A phenylalanine on a target loop, just past a helix, is the landmark of this site on a Streptomyces serine/threonine protein kinase. The binder is a nanobody, numbered sequentially along its chain rather than by an antibody scheme. All structures and binding effects here are computed estimates that experiments would have to confirm.

Target sequence: MGFSLFHCRFGLSQIPKRFCALSKLRGGVRSLLRQKSAHSRHQWTALAPGREISILRQLTPEPHFSGTWERGTWGAQPWRFGNSLYDRWGHHRAGPEYPEPDLRDAAQCVAALAALHRKRWVHCDIQPAHLIMGSERTFLIDLALAQGGPVPDDVDFAYRGCLVHYEAPEIARSVLQTGFAIPTRESDIYALGASLMISATGKRHVQYPDDADRRDQRRAIADGPRQRVEIPGLLGSLLTAMMARLPRDRPTADDVSRELARVL

Starting binder: QVQLQESGGGLVQAGGSLRLSCAASGSKLGRSIMGWYRQAPGKQRELLASIFGDKFTNYADSVKDRFTISRDNAKNTVYLQINSLKPEDTAVYYCNSIRYASGDGPADYWGQGTQVTVSS

Backbone model:
């Protein structure tokens, strides 16, 4: 067994240094990631680290650690090395002289999602920052919202949507209507399409002011027109299909993988 | 297909209470989102309360101190306890279920409604 780095995360408000030290892997290197101390009134922030670890233990045999503290939960997981999708594709957004996004990067992102979906889990929080572009594969991180197998009651919380910039129209509508939503493989596919689009172009699929009220942003996502995908070729066509308004019109992750494989 | 049937409405004096029931048939409620809404004459239908699973609840601010949503999975039924009723609570009360199947997208199911009338 070799040395590994751990990513240490804490729930609500305060993050004691000694909990970060407890993220140290067996015979390994300490986790260097620390959450800033912040006040939060949301139950999910307190439980998210514990919820994520309960899920990771079902998905992979790697060592994961978790516990409780005065104001919530903490977790430690192996560190994933690489740039985020957004940073990886930063050069493509720098100007017209840069090459189009590498389809192999897109294929790795889709393959990571396909693997999760084959295990009957939905990620529920796909965004560029949660796609870590490693040297041999892409890692999906931040699984605190994921749905699939059992989650212990003491770390569970209801899904109330994700970051709105990547939210499928049906998710946004359900959150507006009820305060809850039921995420699906199809809503993950939409979020991945939106993530690839903003990483490639710097533009969102639905336009609204960044500082608008969250309810107004969700109304635009649920009911407003989708912006045209301004990426030529196969990637543009796939992203357009992945962000189809109706979930049944979206391809599966395996469908997208097959189409990309045909040209790679 | 889920079919929803509300019951428990009726005429009640101000300050009284009612328990509304929403019985589901055709499918188990499972991990659906269940909601109670009301619509007074000339007004838009408004959300009062919703429940996901058996314990995660959400309430409109106007009713959160007086109304309680609950769920009995064994009876496949959702309840709305409505207390301290006021004449302005007079409306038709509707049960709603939001369900998903992979590939089919969300589907809304509505009951036919039950009348609640609060006399002054």
């Amino acid at each position: 067994m070799g040395f590994s780095l751990f990513h240490c995360r804490f729930g609500l408000s305060q993050i004691p240094k000694r909990f970060c030290a407890l993220s140290k892997l067996r015979g390994g290197v300490r986790s260097l990631l620390r959450q800033k101390s912040a006040h939060s009134r949301h139950q999910w922030t307190a439980l998210a680290p514990g919820r994520e670890i309960s899920i990771l233990r079902q998905l992979t045999p790697e060592p994961h650690f978790s516990g409780t503290w005065e104001r919530g939960t903490w977790g430690a997981q192996p560190w994933r090395f690489g740039n985020s999708l957004y940073d990886r594709w930063g050069h493509h957004r720098a100007g017209p002289e840069y090459p189009e996004p590498d389809l192999r990067d897109a294929a790795q992102c889709v393959a990571a999602l396909a693997a999760l979906h084959r295990k009957r889990w939905v990620h529920c929080d796909i965004q560029p920052a949660h796609l870590i572009m490693g040297s041999e594969r892409t890692f999906l991180i931040d699984l605190a919202l994921a749905q699939g197998g059992p989650v212990p009651d003491d770390v569970d919380f209801a899904y109330r949507g994700c970051l709105v910039h990547y939210e499928a129209p049906e998710i946004a509508r359900s959150v507006l209507q009820t305060g809850f939503a039921i995420p699906t493989r199809e809503s993950d596919i939409y979020a991945l399409g939106a993530s690839l689009m903003i990483s490639a172009t710097g533009k969102r699929h639905v336009q609204y002011p960044d500082d608008a009220d969250r309810r107004d942003q969700r109304r635009a996502i649920a009911d407003g027109p989708r912006q045209r995908v301004e990426i030529p070729g196969l990637l543009g066509s796939l992203l357009t299909a992945m962000m189809a308004r109706l979930p049944r019109d979206r391809p599966t992750a395996d469908d997208v993988s097959r189409e990309l494989a045909r040209v790679l | 297909q889920v079919q929803l049937q509300e019951s428990g409405g009726g005429l009640v004096q101000a300050g009284g209470s009612l328990r509304l029931s929403c019985a589901a048939s055709g499918s188990k409620l499972g991990r659906s989102i269940m909601g109670w809404y009301r619509q007074a004459p000339g007004k838009q239908r408004e959300l009062l309360a919703s429940i996901f699973g058996d314990k995660f609840t959400n309430y409109a601010d106007s009713v959160k101190d007086r109304f309680t949503i609950s769920r009995d999975n064994a009876k496949n039924t959702v309840y709305l306890q409505i207390n301290s009723l006021k004449p302005e609570d007079t409306a038709v009360y509707y049960c709603n279920s939001i369900r998903y199947a992979s590939g089919d997208g969300p589907a809304d199911y509505w009951g036919q409604g039950t009348q609640v009338t609060v006399s002054s």

That landmark is the target's Phe180, and in the starting model the binder's Ile33, Ser50, Phe52, Phe56 and Asn58 gather around it. Nearby, binder Leu47 rests on target Thr178, binder Tyr100 lies against target Ile182 and Thr184, and binder Lys55 forms a salt bridge with target Asp153. Each mutant is a single edit to the incumbent, the best design so far, and is compared with it.

In the model, does P106I tighten or loosen the complex?

Prediction: Neither, to any clear degree. The binder's Pro106, in CDR3, lies against target Glu170, whereas isoleucine only grazes target Ile182. Elsewhere, binder Asp104 gains a salt bridge with target Arg248. The loss and gain may offset each other, and the starting design remains the incumbent.

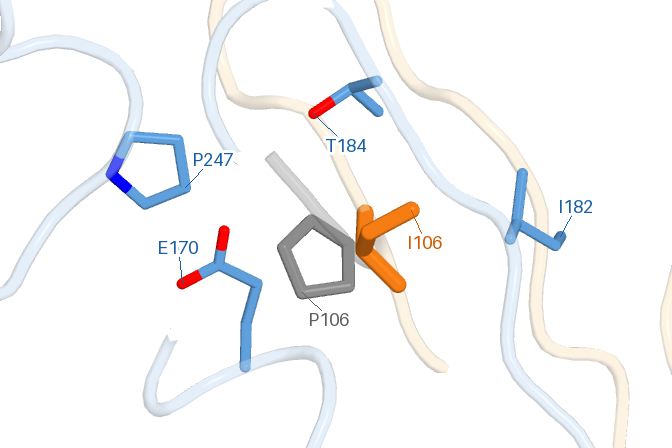
P106I near target Glu170, Ile182, Thr184 and Pro247, with the old side chain gray, the new one orange and target residues blue. In every panel, a dashed line is a polar contact in that particular model; the description keeps to bonds found in a majority of the models.

Is it true that the I33S mutant binds more poorly than the incumbent?

Prediction: Yes, much more poorly. Ile33, in the binder's CDR1, nestles against target Thr178, Phe180, Ala181 and Ile182. With serine, the model finds no reliable way to place the binder. A small polar side chain probably cannot cover this largely nonpolar patch, and Ile33 stays.

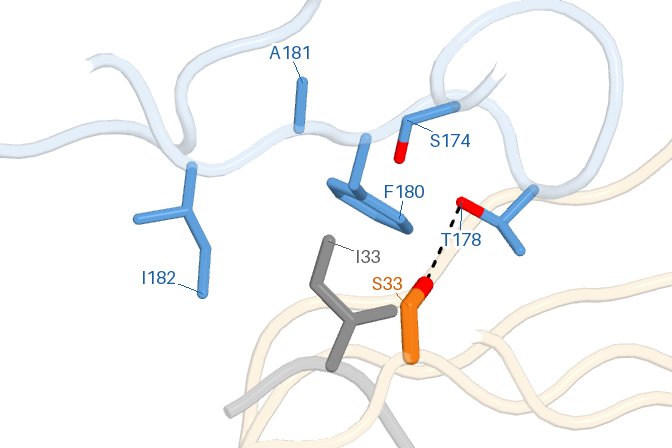
I33S beside target Ser174, Thr178, Phe180, Ala181 and Ile182.

How would binding shift if the binder took on I51D?

Prediction: It would likely weaken sharply. Ile51, in CDR2, only brushes target Phe180, yet the aspartate mutant has no dependable bound arrangement. So slight a contact does not explain the loss. This position usually faces into a nanobody's core, where a charge could unsettle the neighboring residues that meet the target. The edit is dropped.

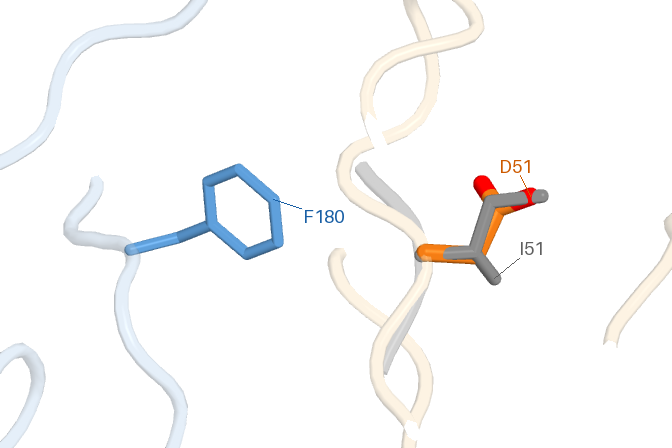
I51D laid onto the earlier design's pose, with target Phe180.

Is the F56L mutant a weaker or stronger partner for the target?

Prediction: Far weaker, it appears. The binder's Phe56, in CDR2, bridges two stretches of target loop, touching Phe157 and Ala158 on one and Phe180 on the other. Leucine leaves the binder's placement uncertain. It is still hydrophobic, so the breadth and flatness of the aromatic ring seem to matter between these two target phenylalanines. Phe56 is retained.

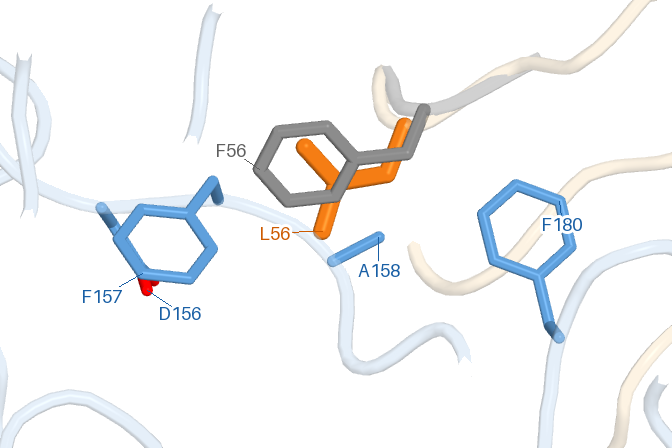
F56L beside target Asp156, Phe157, Ala158 and Phe180.

Does S50D tighten or loosen the modelled complex?

Prediction: It loosens it greatly. Ser50, in the binder's CDR2, hydrogen bonds to the backbone of target Thr178 and sits against Phe180. No convincing complex emerges with aspartate. A serine hydroxyl can donate a hydrogen bond to a backbone carbonyl, which a charged carboxylate cannot, and burying that charge beside a ring is probably costly too. Ser50 stays.

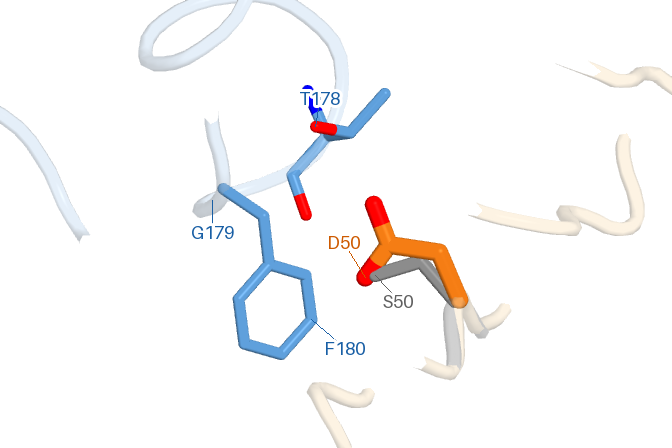
S50D laid onto the earlier design's pose, with target Thr178, Gly179 and Phe180.

Would a colleague be right to expect poorer binding from I33V?

Prediction: Yes, and by a wide margin. Valine keeps isoleucine's branching and lacks just one carbon, but the fit against target Thr178 and Phe180 through Ile182 gives way to an unreliable pose. Nonpolar character alone seems insufficient, and the patch may need isoleucine's full reach. The incumbent stands.

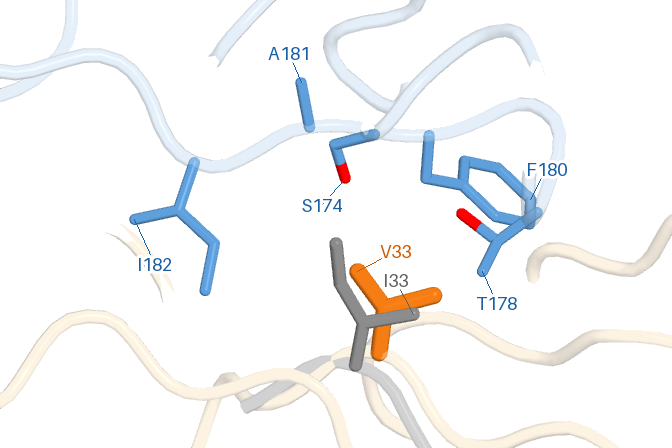
I33V beside target Ser174, Thr178, Phe180, Ala181 and Ile182.

What would happen to binding with I33L?

Prediction: It would likely fall steeply. Leucine matches isoleucine in size but branches one carbon farther from the backbone. Where Ile33 meets four target residues, the leucine mutant cannot be placed with any assurance. Together with serine and valine, this suggests that shape counts here as well as size and hydrophobicity. Ile33 is kept.

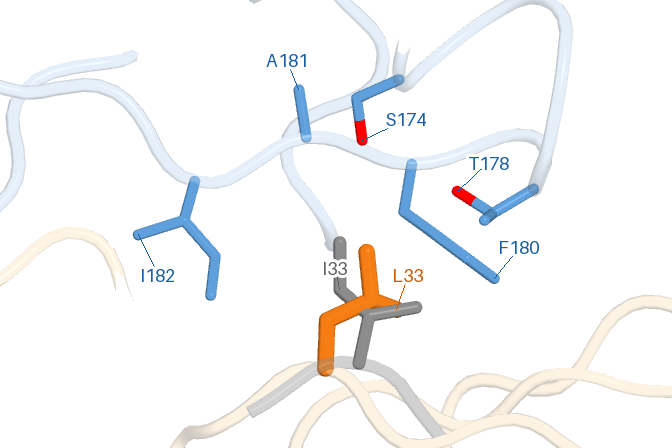
I33L beside target Ser174, Thr178, Phe180, Ala181 and Ile182.

Does N58S make the binder a weaker or stronger partner?

Prediction: A much weaker one, it appears. Asn58, in the binder's CDR2, makes another hydrogen bond to the backbone of target Thr178 while leaning on Phe180. The serine mutant has no trustworthy pose. Serine can form hydrogen bonds, but it is probably too short to do both of the amide's jobs from here. The edit is set aside.

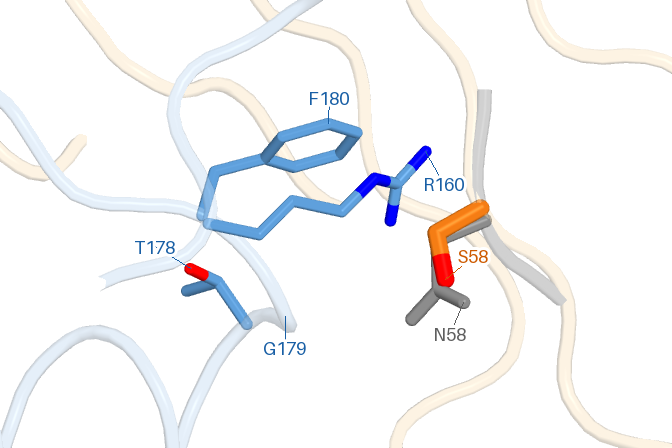
N58S beside target Arg160, Thr178, Gly179 and Phe180.

In the model, is the complex tighter or looser with S102D?

Prediction: It is essentially unchanged. Ser102, in CDR3, just skims target Glu186, and aspartate makes no lasting contact with the target. Binder Pro106 also loses its contact with target Glu170, at no evident cost. Both contacts look peripheral, and the incumbent stays.

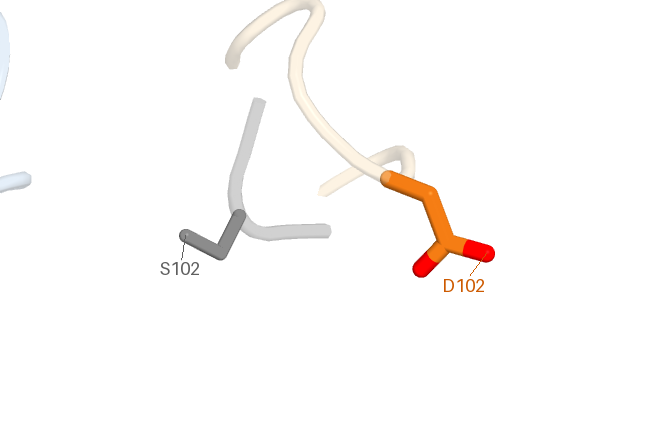
S102D, with the old binder laid onto the new pose and no target residue close enough to be drawn.

Is it true that S32T binds more poorly than the incumbent?

Prediction: No, binding is comparable. At this CDR1 position, serine and threonine alike make only glancing contact with target Ile182. The added methyl group seems to find nothing to fill, in contrast to the close fit of neighboring Ile33. The edit is not carried forward.

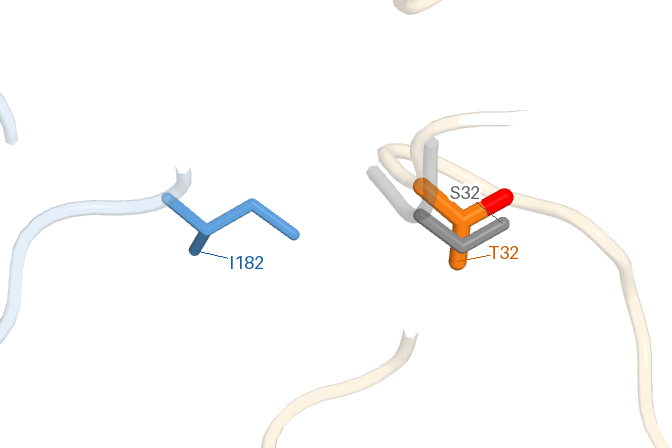
S32T beside target Ile182.

How would binding shift with S102Q?

Prediction: It would probably not shift. Glutamine gives up serine's faint touch on target Glu186 and, despite its length, finds no steady partner. A charged and a neutral replacement now give the same result, suggesting that this CDR3 position mostly faces solvent. Ser102 remains.

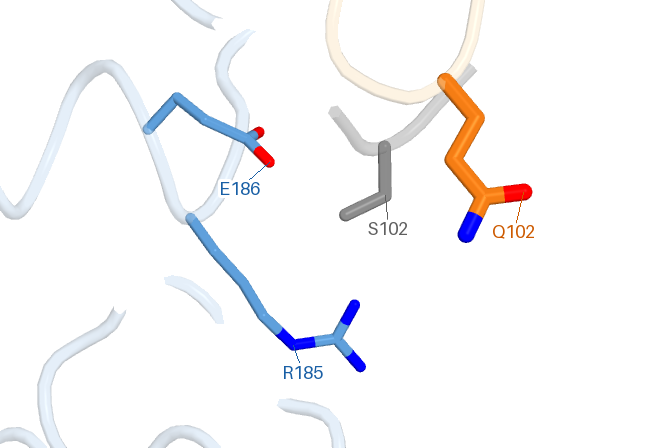
S102Q near target Arg185 and Glu186.

Is the N58G mutant a weaker or stronger partner?

Prediction: Far weaker, it appears. Glycine removes the side chain that bonds to the backbone of target Thr178 and covers part of Phe180, and the model no longer settles on a credible complex. As with serine, the likely cause is loss of the amide's reach and packing. Asn58 stays.

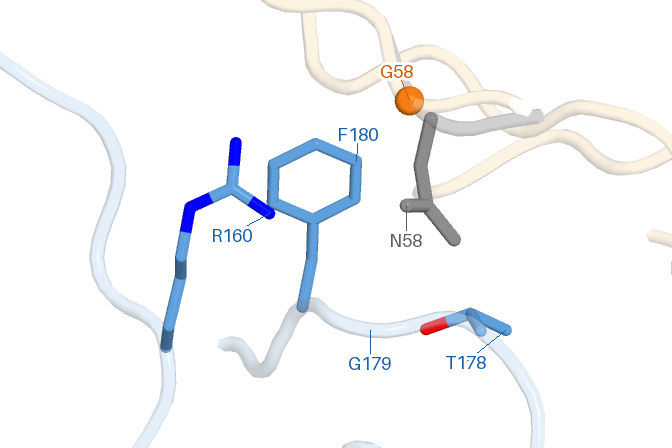
N58G beside target Arg160, Thr178, Gly179 and Phe180.

Does F52Y tighten or loosen the computed complex?

Prediction: It tightens the complex. The binder's Phe52, in CDR2, presses on target Phe180, and tyrosine does the same. The contacts therefore do not explain the gain, though the hydroxyl may suit a partly exposed edge while the ring preserves the packing. The F52Y mutant becomes the incumbent.

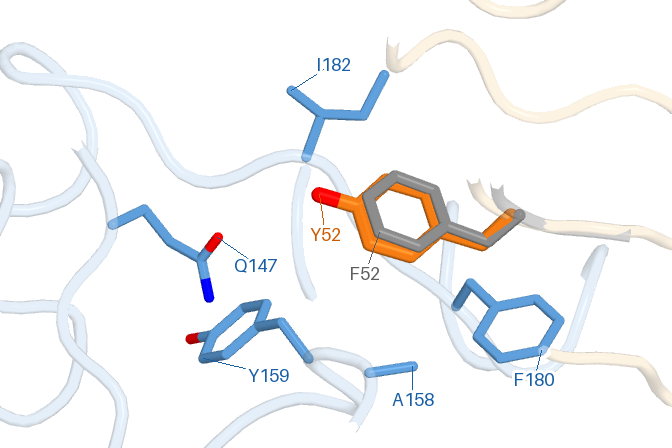
F52Y among target Gln147, Ala158, Tyr159, Phe180 and Ile182.

Would a colleague be right that G103Y binds more poorly than this incumbent?

Prediction: Yes, it binds more poorly. Gly103, in CDR3, scarcely reaches target Arg248, whereas tyrosine lies against it. A ring against arginine is often favorable, so the new contact does not account for the decline. The loop may depend on backbone angles that glycine adopts more easily. Gly103 is retained.

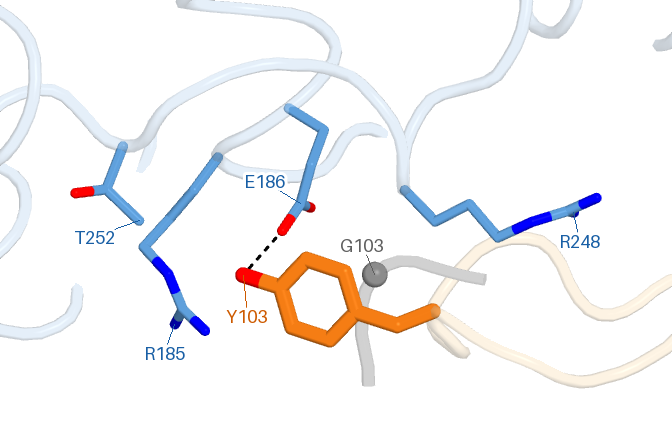
G103Y near target Arg185, Glu186, Arg248 and Thr252.

What would M34D do to binding?

Prediction: It would probably strengthen it. Neither methionine nor aspartate at this CDR1 position keeps any contact with the target, so the effect is presumably indirect, perhaps through the placement of adjacent Ile33. This side chain normally points into a nanobody's core, so the mutant's folding would deserve an experimental check. M34D joins F52Y in the incumbent.

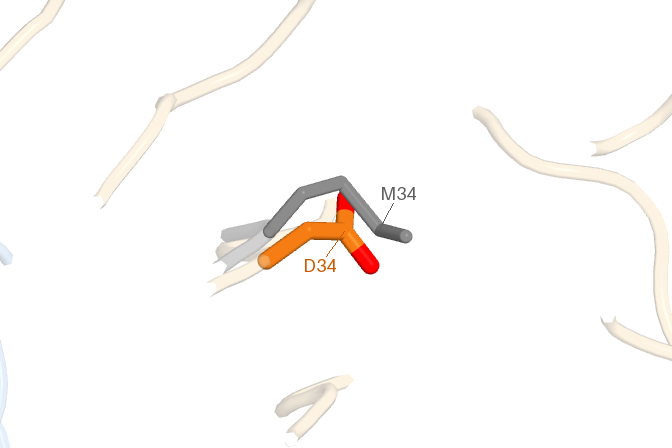
M34D, with no target residue close enough to be drawn.

Is the R31F mutant a weaker or stronger partner for the target?

Prediction: Much stronger, it appears. Arg31, in the binder's CDR1, hydrogen bonds to target Gln147, while phenylalanine settles against target Ile182 instead. Binder Tyr52 also picks up target Tyr159, and binder Tyr100 regains the contact with Ile182 that it had in the starting design. Enclosing that nonpolar side chain with rings is plausibly worth more than a hydrogen bond from a flexible arginine. The incumbent now carries R31F/M34D/F52Y.

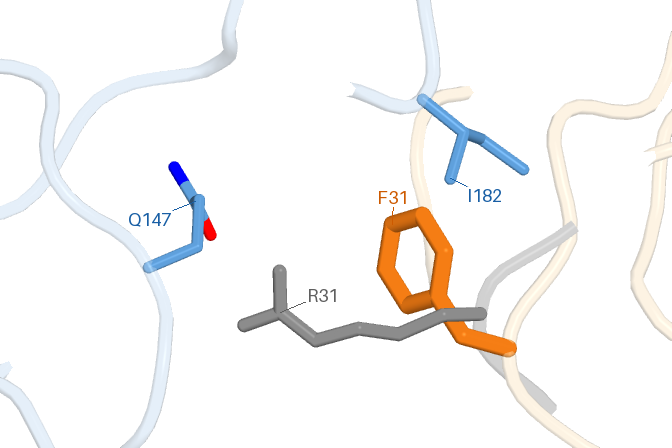
R31F with target Gln147 and Ile182.

In the model, does I33G tighten or loosen this complex?

Prediction: It loosens it drastically. Glycine strips away the side chain that covers target Thr178, Phe180, Ala181 and Ile182, and no reliable pose remains. The accumulated edits apparently cannot make up for that gap, and Ile33 stays.

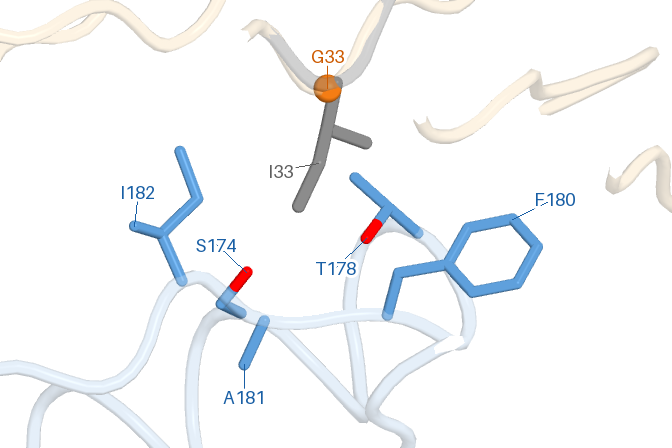
I33G laid onto the earlier design's pose, with target Ser174, Thr178, Phe180, Ala181 and Ile182.

The best design overall is R31F/M34D/F52Y, with a confidently modelled interface and predicted binding far stronger than the start's.

Final binder: QVQLQESGGGLVQAGGSLRLSCAASGSKLGFSIDGWYRQAPGKQRELLASIYGDKFTNYADSVKDRFTISRDNAKNTVYLQINSLKPEDTAVYYCNSIRYASGDGPADYWGQGTQVTVSS

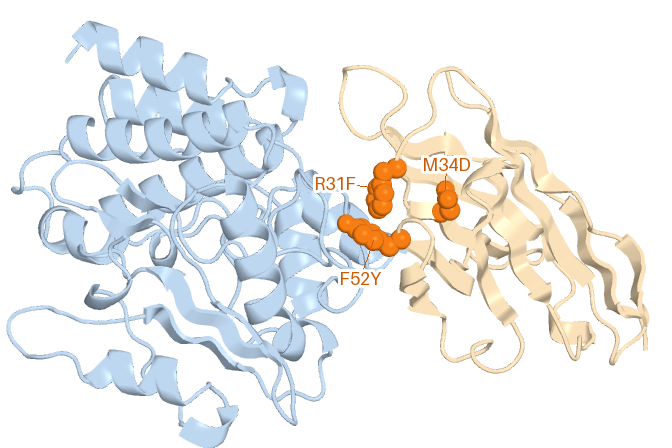
The whole final complex, with the target pale blue, the binder pale orange and the side chains that differ from the start as orange spheres.

What does this target want from a binder?

The predictions favor close, mostly nonpolar coverage of the target from Thr178 to Ile182, centered on Phe180. On the binder, that means isoleucine at 33, phenylalanine at 56, and Ser50 and Asn58 as neutral hydrogen-bond partners for the backbone of target Thr178. They also favor rings around this center: binder Tyr52 against target Ala158, Tyr159 and Phe180, and binder Phe31 against target Ile182. Aspartate at binder position 34 is favored too, for reasons the contacts leave open.

In the final model, binder Tyr100 and Pro106 rest on target Ile182 and Thr184, though Pro106 proved replaceable in the starting design. Binder Lys55 pairs with target Asp153, Tyr37 hydrogen bonds to target Gln177, and Leu47 touches target Thr178, but no mutant tests these three or Tyr100.

The predictions argue against shrinking or reshaping binder Ile33, swapping the Phe56 ring for leucine, shortening Asn58, placing a negative charge at 50 or 51, or putting a bulky ring at 103. The modest changes tried at 32, 102 and 106 are predicted to be tolerated but to add nothing.